The target is a bacterial TfoX N-terminal domain-containing protein.

Target sequence: MPKDTFKDYVLEQLSAVPEVHCRPMFSGYGLYLGKNFFGIISDAQLYFRTDDMTSQRYKIAGMKPFAPSDKQVLKNYYEVPVEVLEDRNSLETWAREAASLE

Starting nanobody, numbered sequentially along the chain: QWQLVESGGGLVQAGGSLRLSCTASGFTVRYIIMAWYRQTAGNEREWVAFIFPGSDTQYAKSVKGRFTISRDNAKNTVYLQMNSLKPEDTAVYYCATVEGGQFDPSDVDYWGQGTPVTVSS

All structures here are computed, and every binding outcome is predicted from them rather than measured.

## Mutant 1: Q58I

In CDR2, the binder's Q58 rests against target F26, Q72 and L74 and hydrogen-bonds to Q72. If we swap in Q58I, does the binder hold onto the target any differently?

Yes, it is predicted to hold on better than the starting design. I58 keeps the contacts with target F26 and Q72 but gives up L74 and the hydrogen bond. Elsewhere, binder W2 leaves target K35, and binder G101 loses a backbone bond to target P24. A nonpolar side chain may suit the neighbouring F26 ring better than an amide does. This mutant becomes the incumbent, the best design so far and the base for further edits.

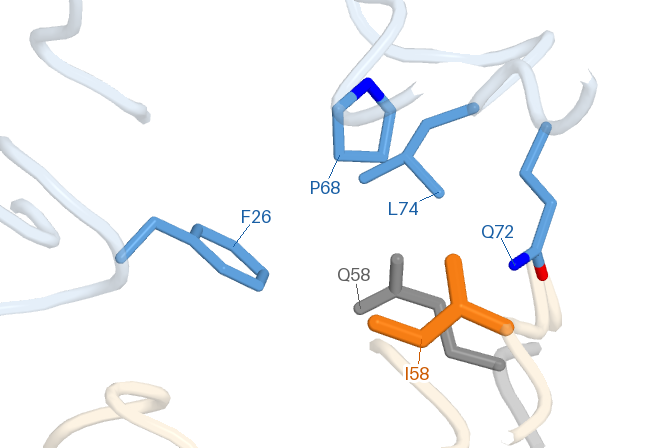
Q58I, with the old side chain in gray, the new one in orange, and target F26, P68, Q72 and L74 in blue. Only one of the repeated predictions is pictured each time, with dashes for its possible hydrogen bonds; the text goes by what most predictions agree on, which may be fewer bonds.

## Mutant 2: Q102L

Binder Q102, in CDR3, lies against target P24, M25 and F26. What does Q102L do to affinity?

It leaves predicted affinity about the same, so the incumbent stays. L102 only grazes target P24, and binder E99 loses its salt bridge to target R23, while binder I58 shifts from target Q72 to P68 and L74. The glutamine's contacts may be worth little, or the shifts may offset one another.

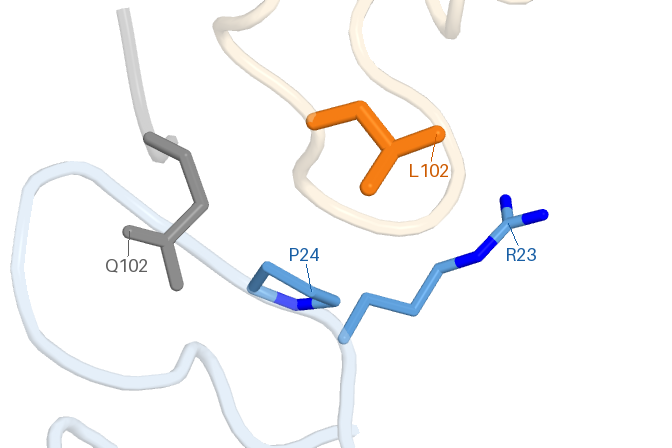
Q102L near target R23 and P24, with the old binder laid onto the new pose.

## Mutant 3: F52L and Q102G

Binder F52, in CDR2, sits against target F37, L74 and Y77, while binder Q102 meets target P24, M25 and F26. Imagine a version that differs from the incumbent only by F52L and Q102G. How would its affinity compare?

Predicted affinity is lower, and the pair is dropped. L52 still reaches target F37 and Y77 but not L74, and G102 just brushes target P24. Leucine may fill this hydrophobic patch less well than a ring, although the two edits cannot be separated here.

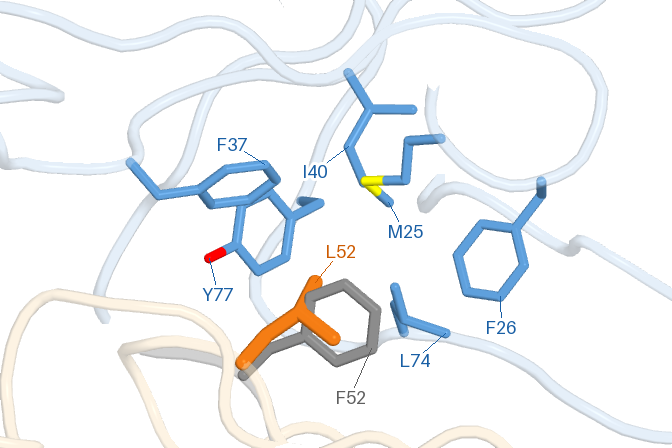
F52L among target M25, F26, F37, I40, L74 and Y77.

## Mutant 4: S55G and V98G

Binder S55, in CDR2, has no lasting contact with the target, and V98, in CDR3, only skims target Y32. Is the mutant with S55G and V98G worse at binding than the incumbent?

No, it is predicted to be better, and both edits are carried forward. Neither glycine adds a contact, but binder E99 gains a hydrogen bond to target H21. Glycine allows backbone shapes that other residues resist, so the loops may settle more comfortably. Which edit is responsible remains open.

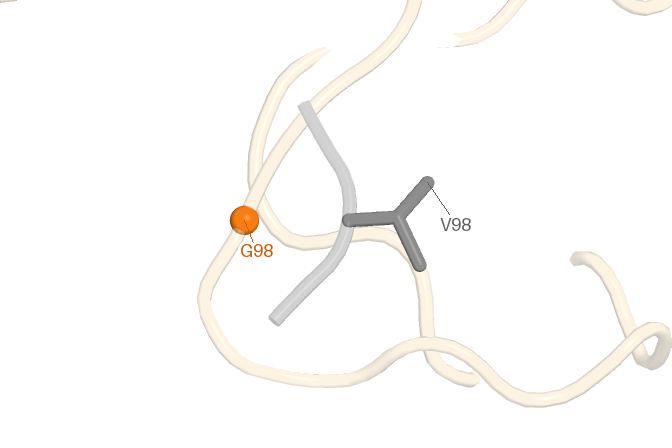
V98G, with the old binder laid onto the new pose and no target residue close enough to draw.

## Mutant 5: D56Y

Binder D56, in CDR2, leans on target L74 and hydrogen-bonds to the backbone of K75 and N76, as well as to the N76 side chain. If we swap in D56Y, does the binder hold on any differently?

Yes, its predicted hold is far weaker, and the edit is dropped. The mutant cannot be placed reliably on the target, so its contacts are unknown. A short carboxylate is well suited to accepting hydrogen bonds from a loop, and a bulky tyrosine probably cannot reproduce that arrangement.

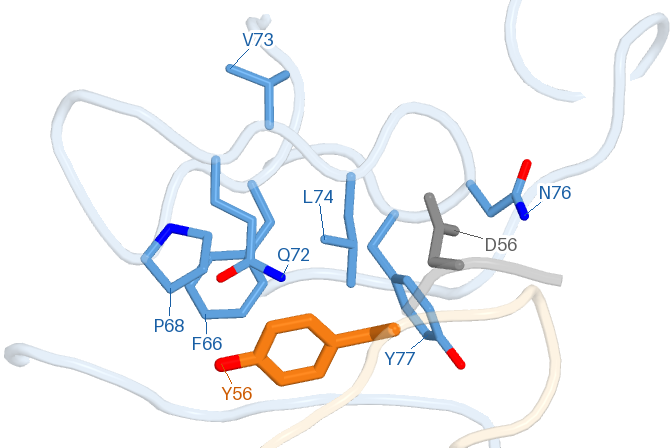
D56Y with nearby target residues, including Q72, V73, L74, N76 and Y77.

## Mutant 6: I33P and Q102G

Binder I33, in CDR1, contacts target F37, and in this incumbent Q102 only grazes target P24 and M25. What do I33P and Q102G do to affinity?

They raise predicted affinity greatly, and this mutant becomes the incumbent. P33 lies against both Y32 and F37 of the target, G102 lightly touches target M25 and F26, and binder D107 gains a contact with target P24. Proline may fit the two aromatic rings while stiffening CDR1, and glycine may give CDR3 room to adjust. The gain belongs to the pair.

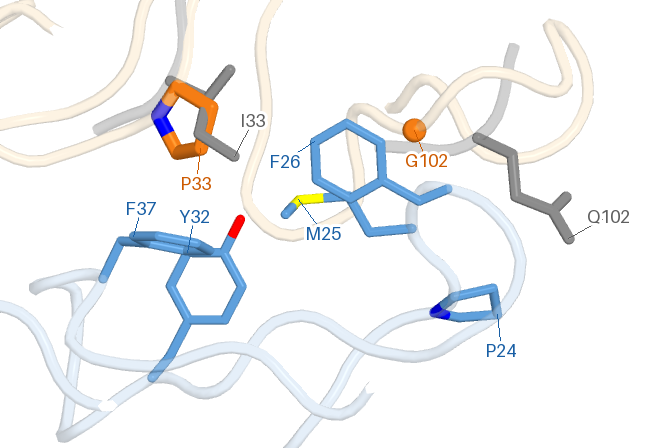
I33P and Q102G with target P24, M25, F26, Y32 and F37.

## Mutant 7: I58T

Binder I58 rests on target F26 and Q72. Imagine the incumbent with I58T as its only change. How would its affinity compare?

It is predicted to be lower, so isoleucine stays. T58 loses target F26 and makes only glancing contact with P68, Q72 and L74. Threonine is branched like isoleucine but smaller and more polar, which suggests that this position needs enough nonpolar bulk to cover the F26 ring.

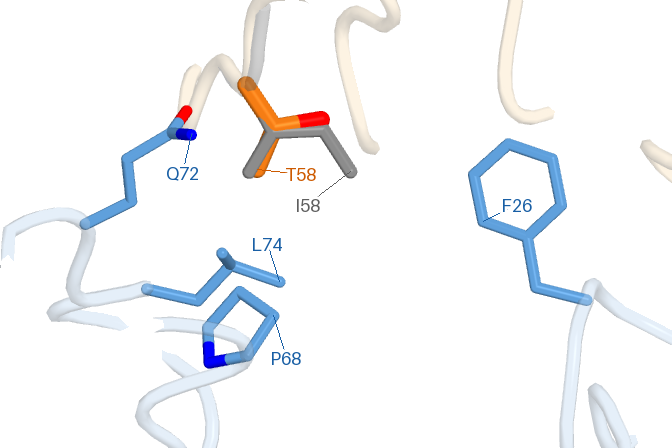
I58T beside target F26, P68, Q72 and L74.

## Mutant 8: R30E and T57A

Binder R30, in CDR1, forms a salt bridge with target E102, while T57, in CDR2, scarcely reaches target Q72 and L74. Is the mutant with R30E and T57A worse at binding than the incumbent?

Yes, it is predicted to be worse, and neither edit is kept. E30 puts a negative charge beside target E102, and A57 just brushes target Q72. Binder F52 gains a contact with target I40. Turning attraction into repulsion is a plausible cause of the loss, though T57A may contribute.

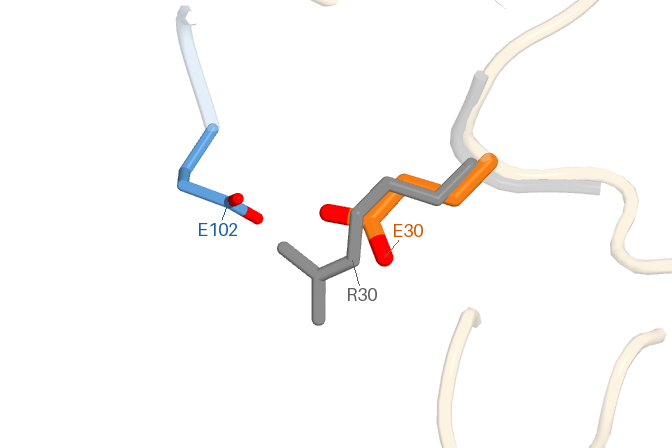
R30E beside target E102.

## Mutant 9: P33I and F52L

Binder P33 meets target Y32 and F37, and binder F52 now nestles among target M25, F26, F37, L74 and Y77. With P33I and F52L swapped in, does the binder hold on any differently?

Yes, it is predicted to lose much of its hold, so the incumbent stands. I33 keeps target F37 and trades Y32 for M25, while L52 retains only target F37 and Y77. Both edits disturb the fit around the same hydrophobic patch, and both may share in the loss.

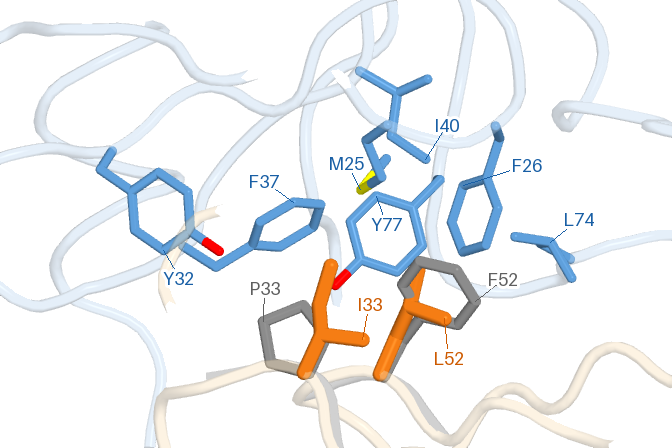
F52L and P33I with target M25, F26, Y32, F37, I40, L74 and Y77.

## Mutant 10: F103Q

Binder F103, in CDR3, lies against target F26. What does F103Q do to affinity?

Predicted affinity is essentially unchanged, and the incumbent keeps F103. Q103 still contacts target F26. Binder F50 and F52 pick up target M25 and I40, respectively, while binder D107 lets go of target P24. An aromatic ring seems unnecessary here, perhaps because glutamine is long enough to cover the same spot.

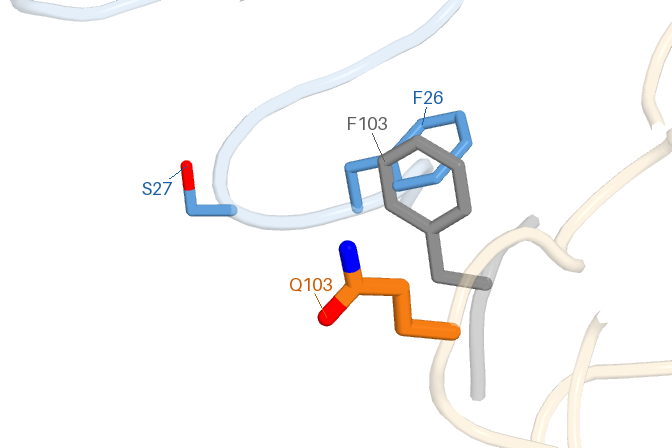
F103Q beside target F26 and S27.

## Mutant 11: D56L and D107W

Binder D56 lies along target L74, K75 and N76, hydrogen-bonding to the last two, and D107, in CDR3, touches target P24. Imagine a version with only D56L and D107W changed. How would its affinity compare?

It is computed to be far lower, and the pair is dropped. L56 contacts target Q72 and L74 without the hydrogen bonds, W107 finds no stable partner, and binder F52 loses target L74 and Y77. Leucine is close to aspartate in size, so the missing polar bonds are a likely factor, although D107W is not tested alone.

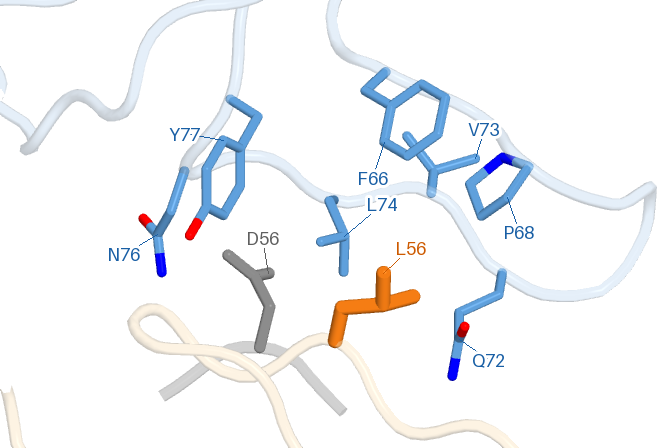
D56L with nearby target residues, including Q72, V73, L74, N76 and Y77.

## Mutant 12: P33Y and G101I

Binder P33 sits against target Y32 and F37, while G101, in CDR3, hardly touches target M25. Is the mutant with P33Y and G101I worse at binding than the incumbent?

Yes, it is predicted to be far worse and is set aside. Y33 has no lasting target contact, and binder D107 loses target P24. Yet I101 presses on target M25 and F26 and makes backbone hydrogen bonds with both and with P24. Tyrosine may be too large for the proline's place, or isoleucine may strain CDR3. New contacts in one loop do not guarantee a better interface overall.

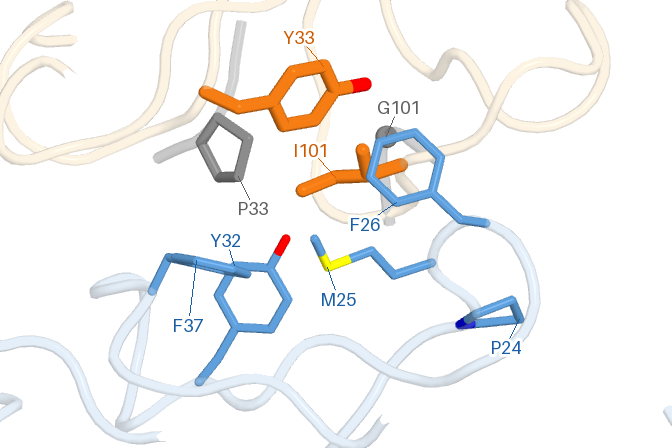
G101I and P33Y with target P24, M25, F26, Y32 and F37.

## Mutant 13: Y31P

Binder Y31, in CDR1, contacts target N36 and E102 and shares a backbone hydrogen bond with target F37. If we swap in Y31P, does the binder hold on any differently?

Not really. The predicted hold is much as before, and Y31 stays. P31 loses target E102 but keeps the N36 contact and the bond to F37. Proline can still accept a hydrogen bond through its carbonyl, and the tyrosine ring apparently adds little.

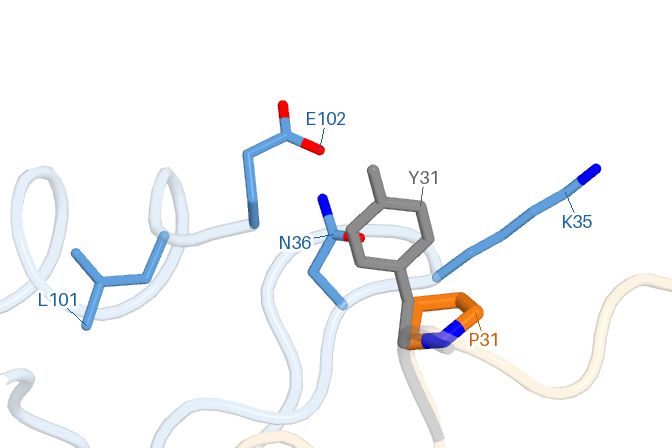
Y31P near target K35, N36, L101 and E102.

## Mutant 14: D56I and G102D

Binder D56 touches target L74 and hydrogen-bonds to K75 and N76, whereas binder G102 only skims target M25 and F26. What do D56I and G102D do to affinity?

They lower predicted affinity sharply, and neither is kept. The modelled complex is too uncertain for its contacts to be read. An isoleucine side chain cannot form the aspartate's hydrogen bonds, which fits the other replacements at position 56. A new charge at 102, close to nonpolar target residues, could add to the cost.

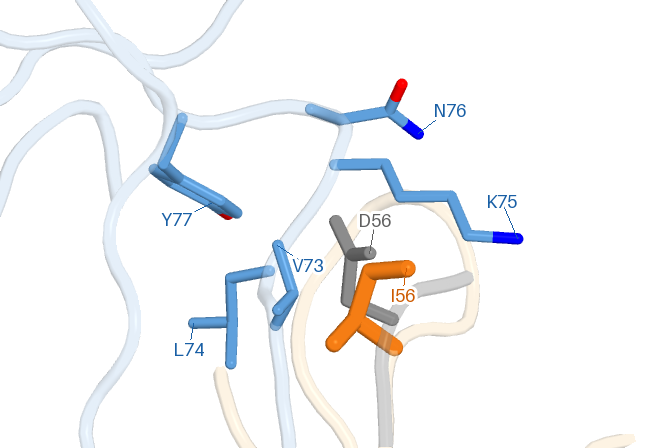
D56I beside target V73, L74, K75, N76 and Y77.

## Mutant 15: I32Y

Binder I32, in CDR1, makes only faint contact with target Y32, K35 and F37. Imagine a version that differs only by I32Y. How would its affinity compare?

Predicted affinity is comparable, so the incumbent remains. The new tyrosine settles against the target's own Y32, and binder G101 gains a backbone bond to target P24. Meanwhile binder Y31 loses target N36 and E102, along with its backbone bond to F37. The gains and losses appear to cancel.

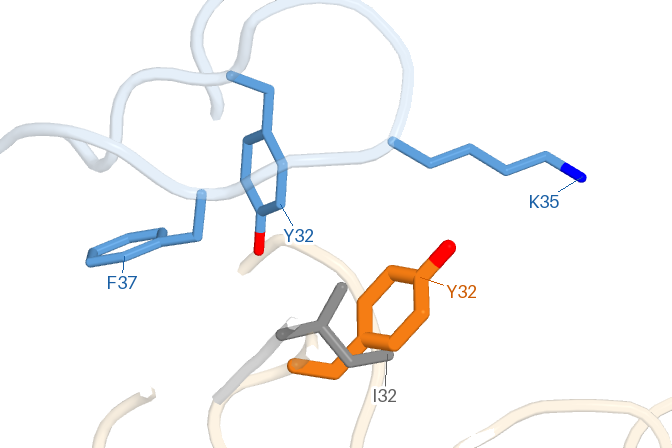
The binder's I32Y edit beside target Y32, K35 and F37.

## Mutant 16: G100Q and G102W

In the binder's CDR3, G100 brushes target R23, P24 and Y32, and G102 brushes target M25 and F26. Is the mutant with G100Q and G102W worse at binding than the incumbent?

Yes, predicted binding is worse, and both glycines stay. Despite their size, Q100 only grazes target R23 and W102 only grazes target M25, while binder D107 loses target P24. The added bulk may restrict the loop's shape without supplying useful contact, though either edit could be the cause.

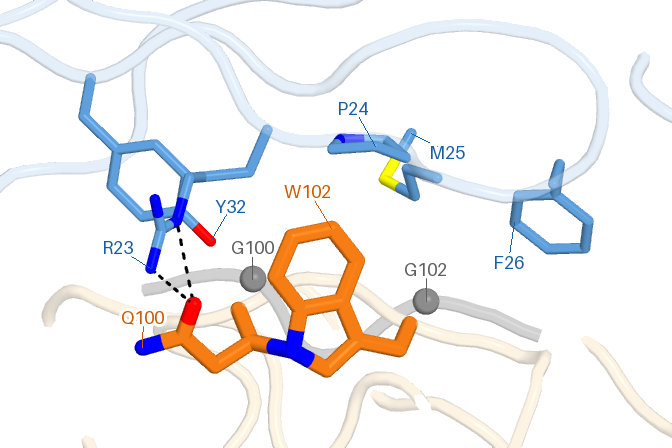
G100Q and G102W with target R23, P24, M25, F26 and Y32.

## Mutant 17: I32Y and F52L

Binder I32 scarcely meets target Y32, K35 and F37, while binder F52 is surrounded by target M25, F26, F37, L74 and Y77. With I32Y and F52L swapped in, does the binder hold on any differently?

Yes, the modelled hold is far weaker, and the pair is dropped. L52 keeps only target F26 and Y77. The new tyrosine again meets target Y32, and binder Y31 again loses its contacts. Because I32Y alone makes little difference, F52L is the likely cause: leucine seems unable to span the patch that the phenyl ring covers.

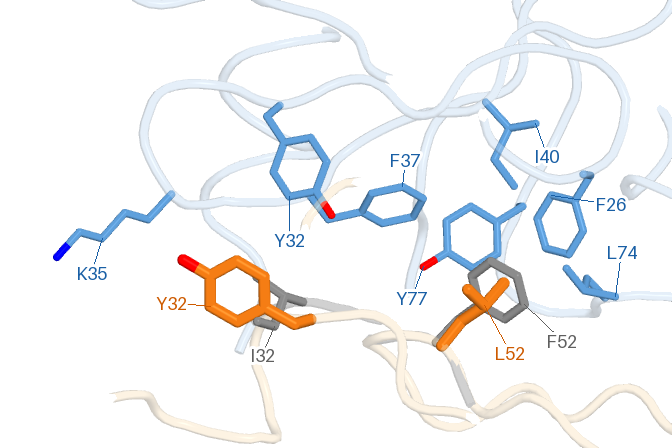
F52L and I32Y with target F26, Y32, K35, F37, I40, L74 and Y77.

## Mutant 18: I32Y and I58L

Binder I32 lightly touches target Y32, K35 and F37, and binder I58 rests on target F26 and Q72. What do I32Y and I58L do to affinity?

They leave predicted affinity about where it is, and the incumbent stays. L58 keeps target F26 and Q72 and adds P68. The new tyrosine only skims target K35, binder Y31 loses target N36 and its bond to F37, and binder P33 leaves target Y32. Unlike threonine, leucine seems to offer enough nonpolar bulk at position 58.

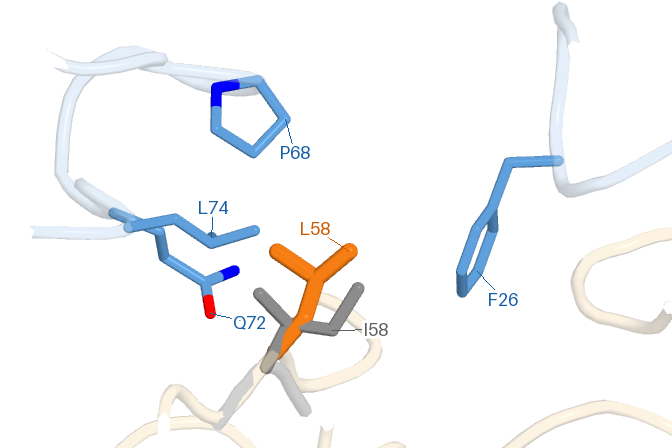
I58L beside target F26, P68, Q72 and L74.

## Mutant 19: G100D and D109I

Binder G100 grazes target R23, P24 and Y32, and D109, also in CDR3, forms a salt bridge with target R23. Imagine a version with only G100D and D109I changed. How would its affinity compare?

It is predicted to be lower, so neither edit is kept. I109 has no lasting target contact, and D100 hardly reaches target R23. The new acid does not replace the lost salt bridge, which may explain the drop, although losing glycine's flexibility could also matter.

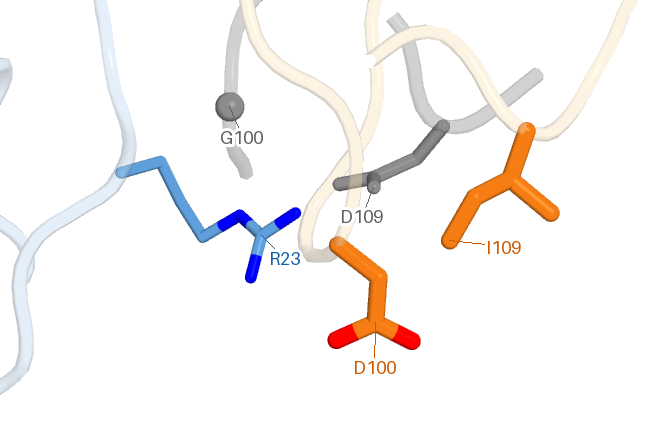
G100D and D109I near target R23, with the old binder laid onto the new pose.

## What the predictions favor

The best design of the series is mutant 6, which carries I33P, S55G, Q58I, V98G and Q102G. It is predicted to bind far better than the starting nanobody, and its interface is modelled with confidence.

Final sequence: QWQLVESGGGLVQAGGSLRLSCTASGFTVRYIPMAWYRQTAGNEREWVAFIFPGGDTIYAKSVKGRFTISRDNAKNTVYLQMNSLKPEDTAVYYCATGEGGGFDPSDVDYWGQGTPVTVSS

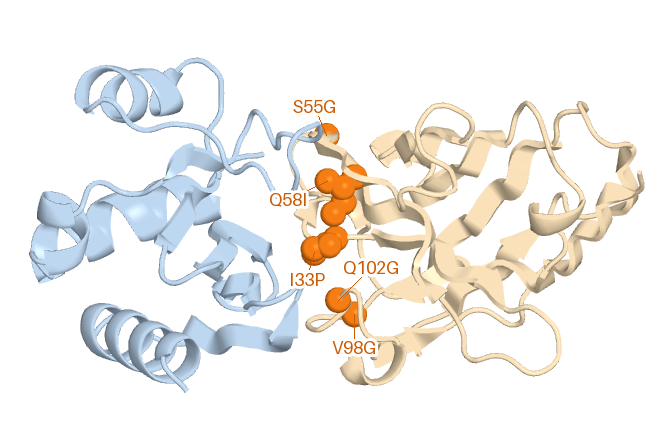
The whole final complex, with the target in pale blue, the binder in pale orange and the side chains that differ from the start as orange spheres.

The clearest preferences lie in the binder's CDR2. The predictions favor phenylalanine at 52, spanning target M25, F26, F37, L74 and Y77, and aspartate at 56, hydrogen-bonded to the target loop at K75 and N76. Binder position 58 does best with a sizeable aliphatic side chain, isoleucine or leucine, against target F26.

Other preferences rest on paired edits and are less certain. On the binder, they include proline at 33 against target Y32 and F37, and glycines at 55, 98 and 100 to 102. Complementary charges also appear useful, with binder R30 facing target E102 and binder D109 facing target R23. Binder positions 31, 32 and 103 tolerate the replacements tried.

For predicted affinity, avoid trading the binder's ring at 52 for leucine, putting a hydrophobic or aromatic residue at 56, or using a polar one at 58. Be wary of breaking either salt bridge, and of adding bulk at position 33 or the CDR3 glycines.